Client: The target is a HEPN domain-containing protein from Paraburkholderia.

Target sequence: MSKSQWTYEEVTGAVEDEIRLQLRKADSALSEASRSTYRDYAFGAYLASEAITRTCLSEHRFADARRFGNMVEFPGSDRP

Starting minibinder: MTEIRFQKVDEGLITEVVITAPDDDPFFTFETRTINDPEPPSSVQRLRKAAAGPLVDRLDRLVRQ

The predicted pose of the binder on its target:
């Protein structure tokens, strides 16, 4: 019998891990096309988290949405 | 055919999440339903595989553990 239920934190933790992975790939990208693709993946993960948590009543939802949105909006564009 | 199904628990609220995508559909369909509320809230969202694919793959791995 494996686990049948996941906590809000476990689900949003997986989302955060994916966003961070894709942003690291974007930072390492050698072309603008690749960087754009990885940034799209990070944004897609953010949108998927909204789809998954849309019916959630947790007070953390708004804070997490803001945090994830900031992560995908600000991917280190001030570097060279 | 992609199908991922799991339950999310949040402060006593249980929500079933089902993510589906037929092979020839460029979108994932995300369905959420609160199990202990017979009508609302529920949600249906569609996201492009080209953007949400990597996240969905990660969720698939999480669920299969």
């Amino acid at each position: 019998m494996s686990k049948s239920q996941w906590t809000y934190e476990e689900v949003t933790g997986a989302v955060e891990d994916e966003i961070r992975l894709q942003l690291r790939k974007a930072d390492s990208a050698l072309s603008e096309a690749s960087r754009s693709t990885y940034r799209d993946y990070a944004f897609g993960a953010y949108l998927a988290s909204e789809a998954i948590t849309r019916t959630c009543l947790s007070e953390h939802r708004f804070a997490d949405a803001r945090r994830f949105g900031n992560m995908v909006e600000f991917p280190g564009s001030d570097r060279p | 055919m992609t199908e991922i199904r799991f339950q999310k628990v949040d402060e006593g609220l249980i929500t079933e999440v089902v993510i589906t995508a037929p092979d020839d559909d460029p979108f994932f369909t995300f369905e959420t339903r609160t199990i202990n509320d017979p009508e609302p809230p529920s949600s249906v969202q569609r996201l492009r595989k080209a953007a949400a694919g990597p996240l969905v793959d990660r969720l698939d791995r999480l669920v299969r553990q």

Consultant: All structures and outcomes here are computed, not measured, so real binding may differ.

Client: What does the first step, binder swap L13→I, do?

Consultant: It is predicted to be harmless, and the baseline, the best design so far, stays. In strand 2, either of these similar hydrophobic side chains rests against target L57.

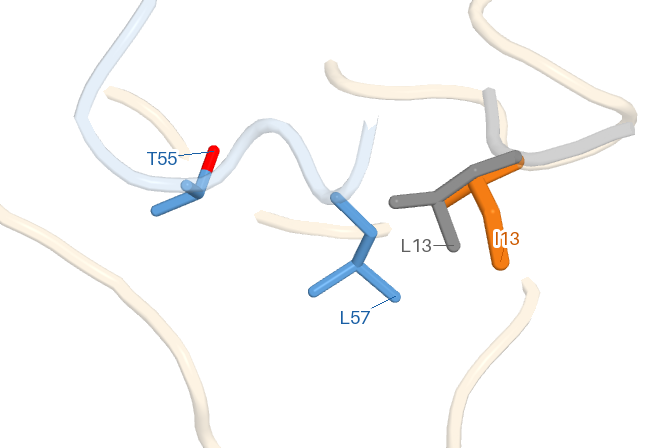
L13→I near target T55 and L57, with the old side chain gray, the new one orange and target residues blue. Each close-up shows one of several predicted models, with close polar atoms joined by dashes; the discussion ignores those that don't recur across predictions.

Client: What about Q7→F with A51→L?

Consultant: The pair scores far below the baseline. Binder Q7, in strand 1, hydrogen-bonds to target Q5 and pairs backbones with target W6. Binder A51, in the helix, grazes target D40, Y41 and G44. The variant cannot be placed reliably. Phenylalanine may forfeit a hydrogen bond, or leucine may crowd the target, but neither swap is isolated.

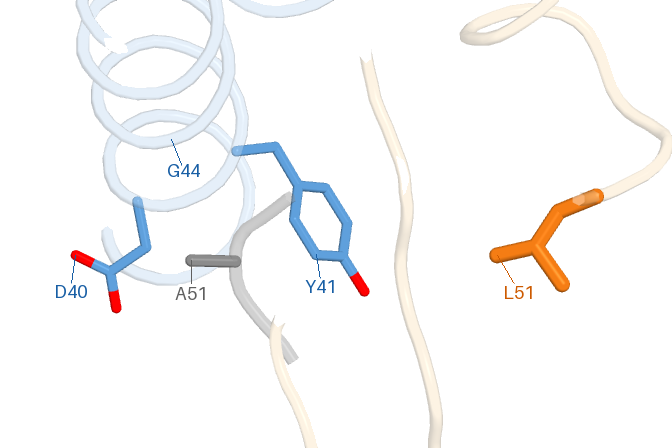
A51→L laid onto the earlier pose, beside target D40, Y41 and G44.

Client: And Q45→S?

Consultant: It scores about level and is not kept. Glutamine in strand 4 lies against target A51 and R54, whereas serine hydrogen-bonds to that arginine, apparently an even trade.

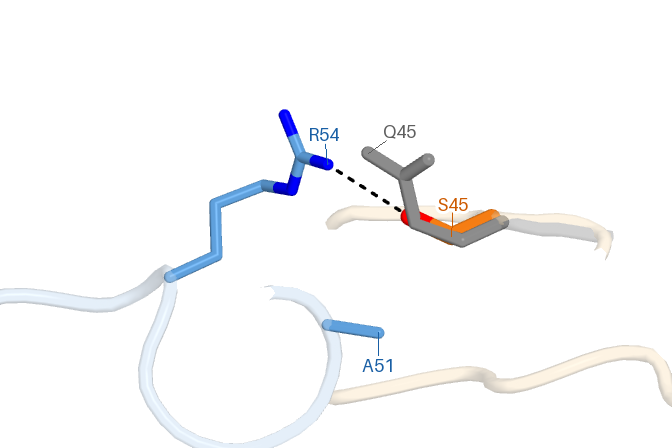
Q45→S with target A51 and R54.

Client: How does R58→Y fare?

Consultant: It is predicted to be very harmful. From the binder's helix, arginine lies along target A14, D17 and E18, forming a salt bridge with the last. Tyrosine leaves the binding mode uncertain, plausibly because a neutral ring cannot complement that acidic patch.

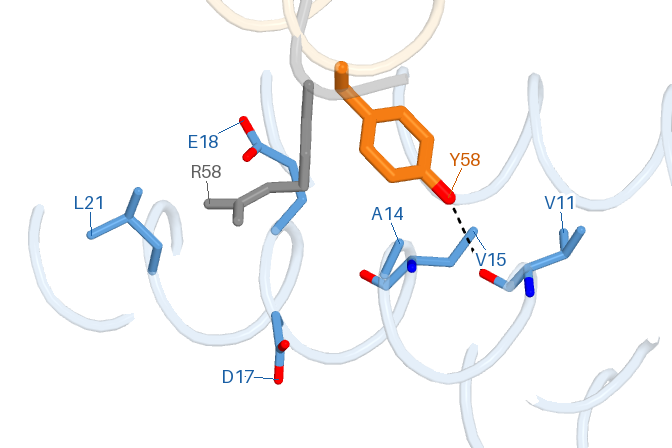
R58→Y among target A14, D17, E18 and their neighbors.

Client: What happens with binder L47→P?

Consultant: The design scores far below the baseline. This strand 4 leucine sits against target L47 and A48, and no dependable arrangement emerges with proline. Proline has less hydrophobic reach and lacks a backbone NH, so it may disrupt both the contact and the binder's sheet.

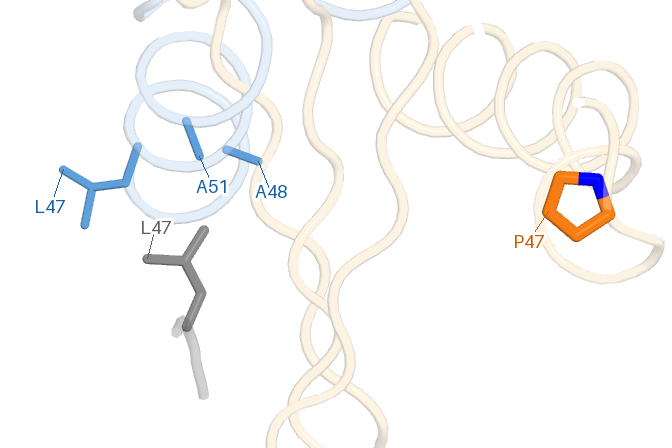
L47→P overlaid on the earlier pose, with target L47, A48 and A51.

Client: And T32→L?

Consultant: Harmless in the prediction, though not adopted. Threonine in strand 3 touches target I52, and leucine also reaches target A51. Elsewhere, binder K8 gains a hydrogen bond to target T55, and binder D10 trades target Y8 for L57. The added contacts bring no clear advantage.

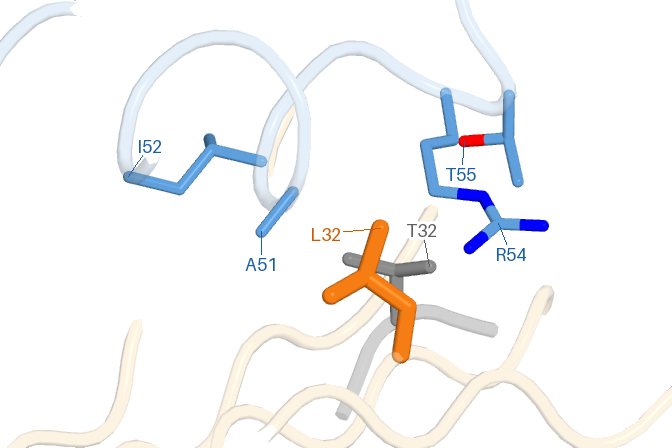
T32→L beside target A51, I52, R54 and T55.

Client: What comes of V9→H plus V63→M?

Consultant: They score about even with the baseline, which stands. In strand 1, histidine preserves valine's backbone hydrogen bonds to target W6 and Y8 and adds a hydrogen bond to target Q5. In the helix, methionine settles against target W6, which valine only brushes, and makes a backbone bond to target K3. Strand pairing uses the main chain, which may explain the tolerance at position 9.

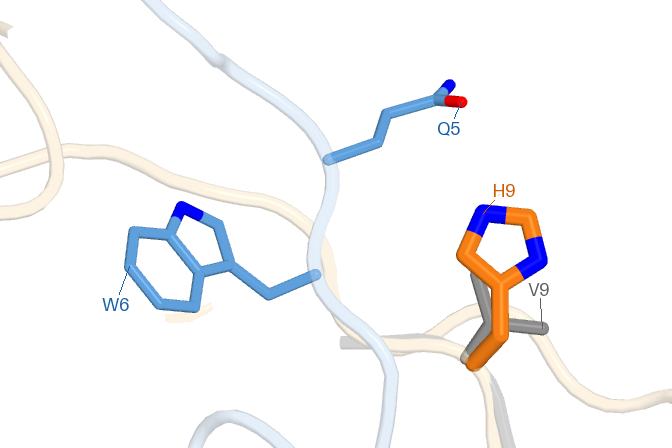
V9→H with target Q5 and W6.

Client: How about T34→V with P41→T?

Consultant: This step scores above the baseline, and both swaps carry forward. Binder T34, in strand 3, hardly reaches target T55, and binder P41, in strand 4, has no lasting contact. Both replacements pack against that threonine. Valine may suit its methyl group, and removing proline may steady the strand, but the credit cannot be divided.

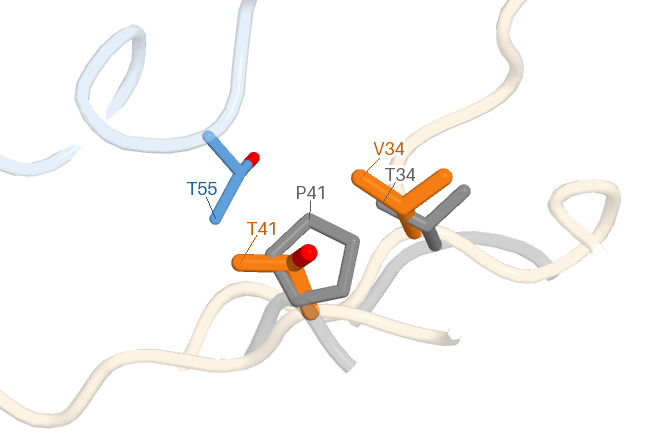
T34→V and P41→T around target T55.

Client: What does P54→W do?

Consultant: It scores far below the new baseline. Proline in the binder's helix nestles against target Y41, while the tryptophan variant has no trustworthy placement. The site may need proline's compact, nonpolar ring or the backbone shape it imposes.

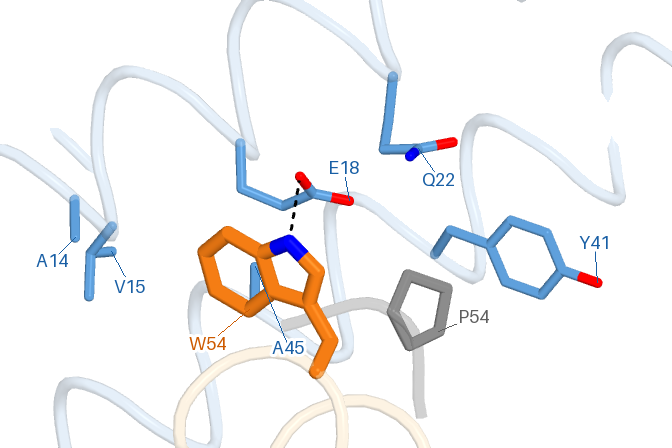
P54→W with nearby target residues including E18, Q22 and Y41.

Client: And V9→L together with A51→L?

Consultant: The combination is predicted to be very harmful. Binder V9 pairs backbones with target W6 and Y8, and binder A51 skims target D40, Y41 and G44. The new contacts are too uncertain to describe. Since position 9 tolerates histidine and both designs with A51→L fall sharply, crowding at binder position 51 is the likelier cause, though unproven.

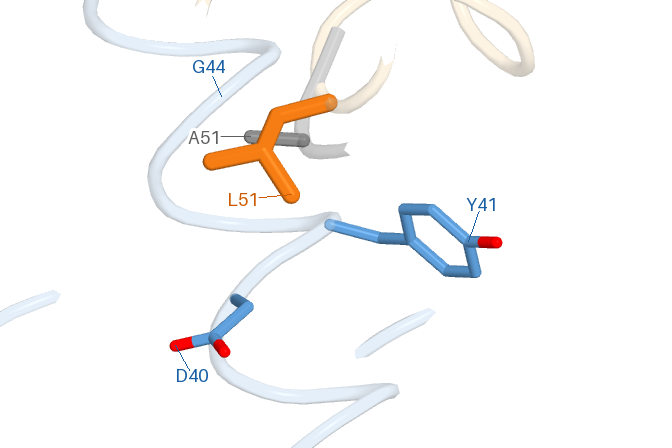
A51→L facing target D40, Y41 and G44.

Client: What about L13→E with R58→V?

Consultant: That scores far below the baseline, with no convincing docked structure. Binder L13 now only grazes target L57, whereas binder R58 holds the salt bridge to target E18. Losing the arginine's charge and reach would fit the tyrosine result, although the added glutamate may contribute.

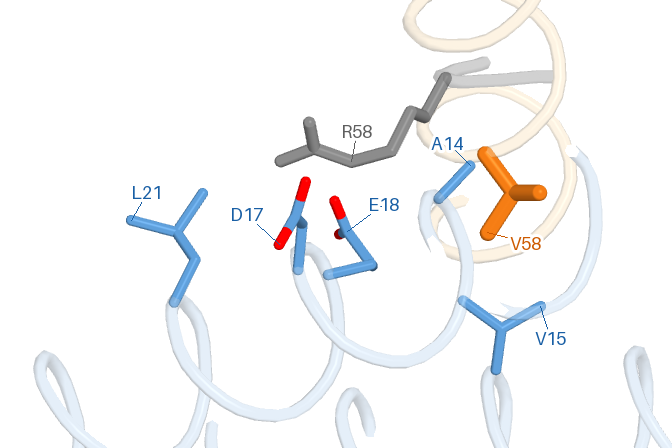
R58→V near target A14, V15, D17, E18 and L21.

Client: How does K8→L turn out?

Consultant: It is predicted to be helpful and joins the baseline. Lysine in strand 1 contacts target I52 and T53. Leucine keeps both and adds target V11 and C56, suggesting that this largely nonpolar pocket prefers a hydrophobic side chain to a charged one. Binder D10 also gains hydrogen bonds to the backbone of target L57 and S58, while binder Q45 loses touch with target R54.

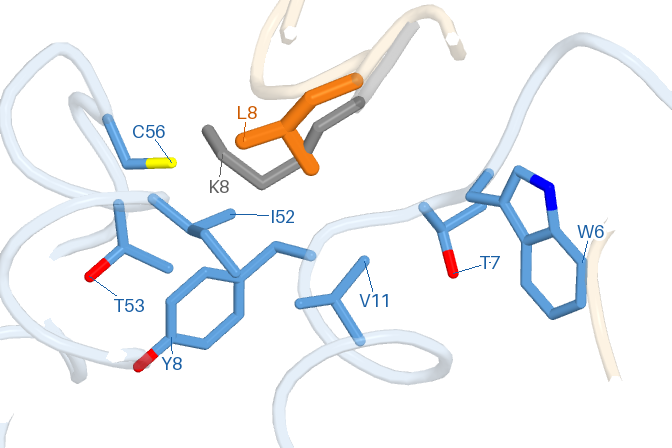
K8→L amid target residues including V11, I52, T53 and C56.

Client: And Q7→E with P38→D?

Consultant: Together they are predicted to be harmless, but neither is retained. Glutamate keeps glutamine's hydrogen bond to target Q5 and its backbone bonds to target S4 and W6, as its similar shape would suggest. Binder position 38, in a loop, makes no persistent contact either way.

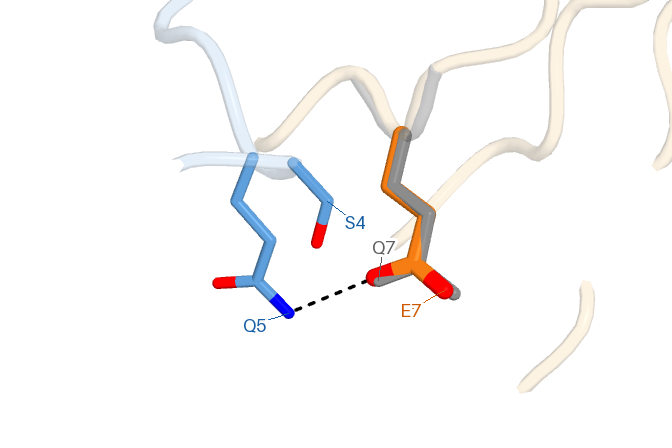
Q7→E alongside target S4 and Q5.

Client: What is the effect of P22→E?

Consultant: It scores above the baseline and is kept. Neither residue at this loop position steadily touches the target, so direct contacts do not explain the gain. Elsewhere, binder L8 picks up target Y8, binder T15 meets target T55, and binder D10 hydrogen-bonds to target H60 in place of the backbone of target L57 and S58. The loop may influence how the binder sits.

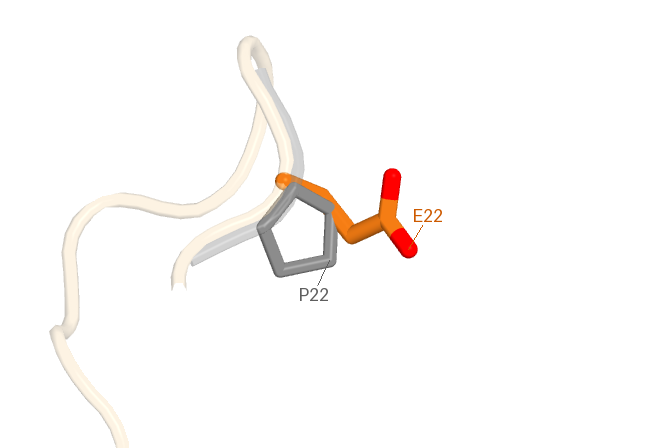
P22→E, with no target residue close enough to draw.

Client: And F6→T with R58→H?

Consultant: This step scores below the baseline and is dropped. In strand 1, threonine retains phenylalanine's contact with target W6 and adds a hydrogen bond to the backbone of target S4. Histidine still touches target A14, but loses target D17 and replaces the salt bridge to target E18 with a hydrogen bond. Binder L8 also loses target Y8 and V11. A preference for positive charge at position 58 fits again, though the missing aromatic ring may matter too.

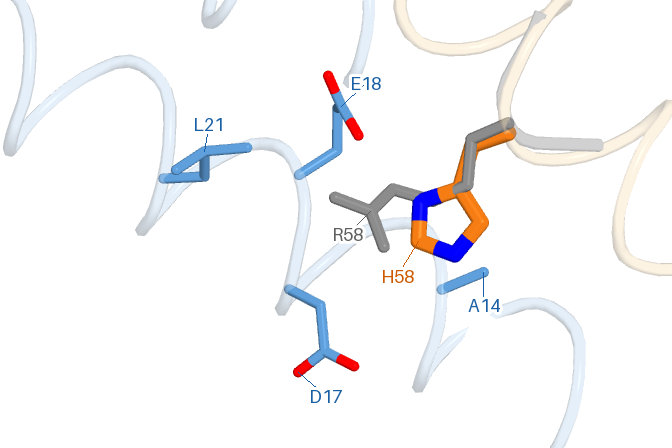
R58→H with target A14, D17, E18 and L21.

Client: What about P54→D plus L59→Q?

Consultant: They are predicted to be very harmful. In the binder's helix, P54 leans on target Y41 and L59 lightly touches target A14 and I52. The variant's position is unresolved. Polar replacements may spoil that packing or unsettle the helix, and either could be responsible.

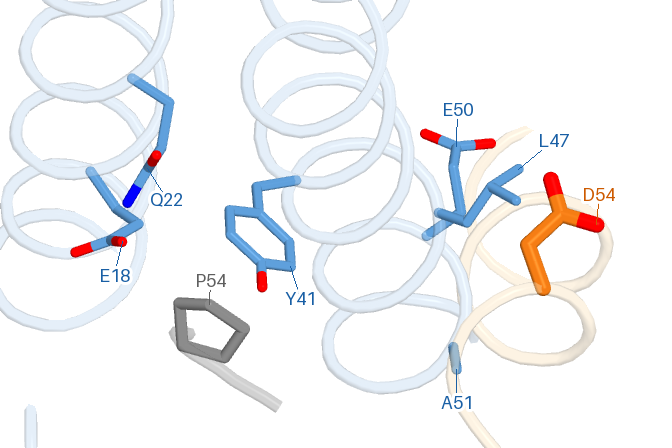
P54→D superimposed on the earlier pose, with target residues including E18, Q22 and Y41.

Client: Which design is best overall?

Consultant: The one carrying K8→L, P22→E, T34→V and P41→T. It scores far above the start, with a confidently predicted interface.

Final sequence: MTEIRFQLVDEGLITEVVITAEDDDPFFTFETRVINDPEPTSSVQRLRKAAAGPLVDRLDRLVRQ

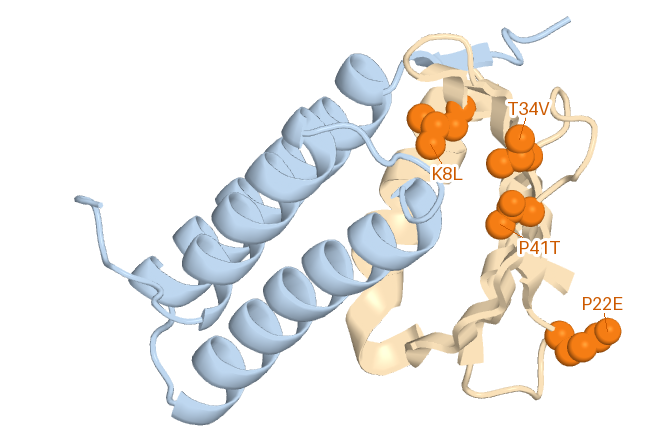
The final complex, with the target pale blue, the binder pale orange and side chains changed from the start as orange spheres.

Client: So what does this target want from a binder?

Consultant: The predictions favor a strand whose positions 7 and 9 pair with the backbone of target S4, W6 and Y8, with hydrophobic L8 between them reaching target V11 and I52. Nonpolar side chains carry much of the rest: binder F6 and L62 on target W6, and binder V17, F30, L47 and L55 around target A48 and I52. They also favor arginine at 58 opposite target E18, compact proline at 54 against target Y41, and small, branched V34 and T41 together at target T55. Glutamate at 22 appears to help indirectly.

Binder positions 13, 32 and 45 show some latitude. The predictions argue against proline at binder position 47, replacing R58 or P54, and, less certainly, adding bulk at binder position 51.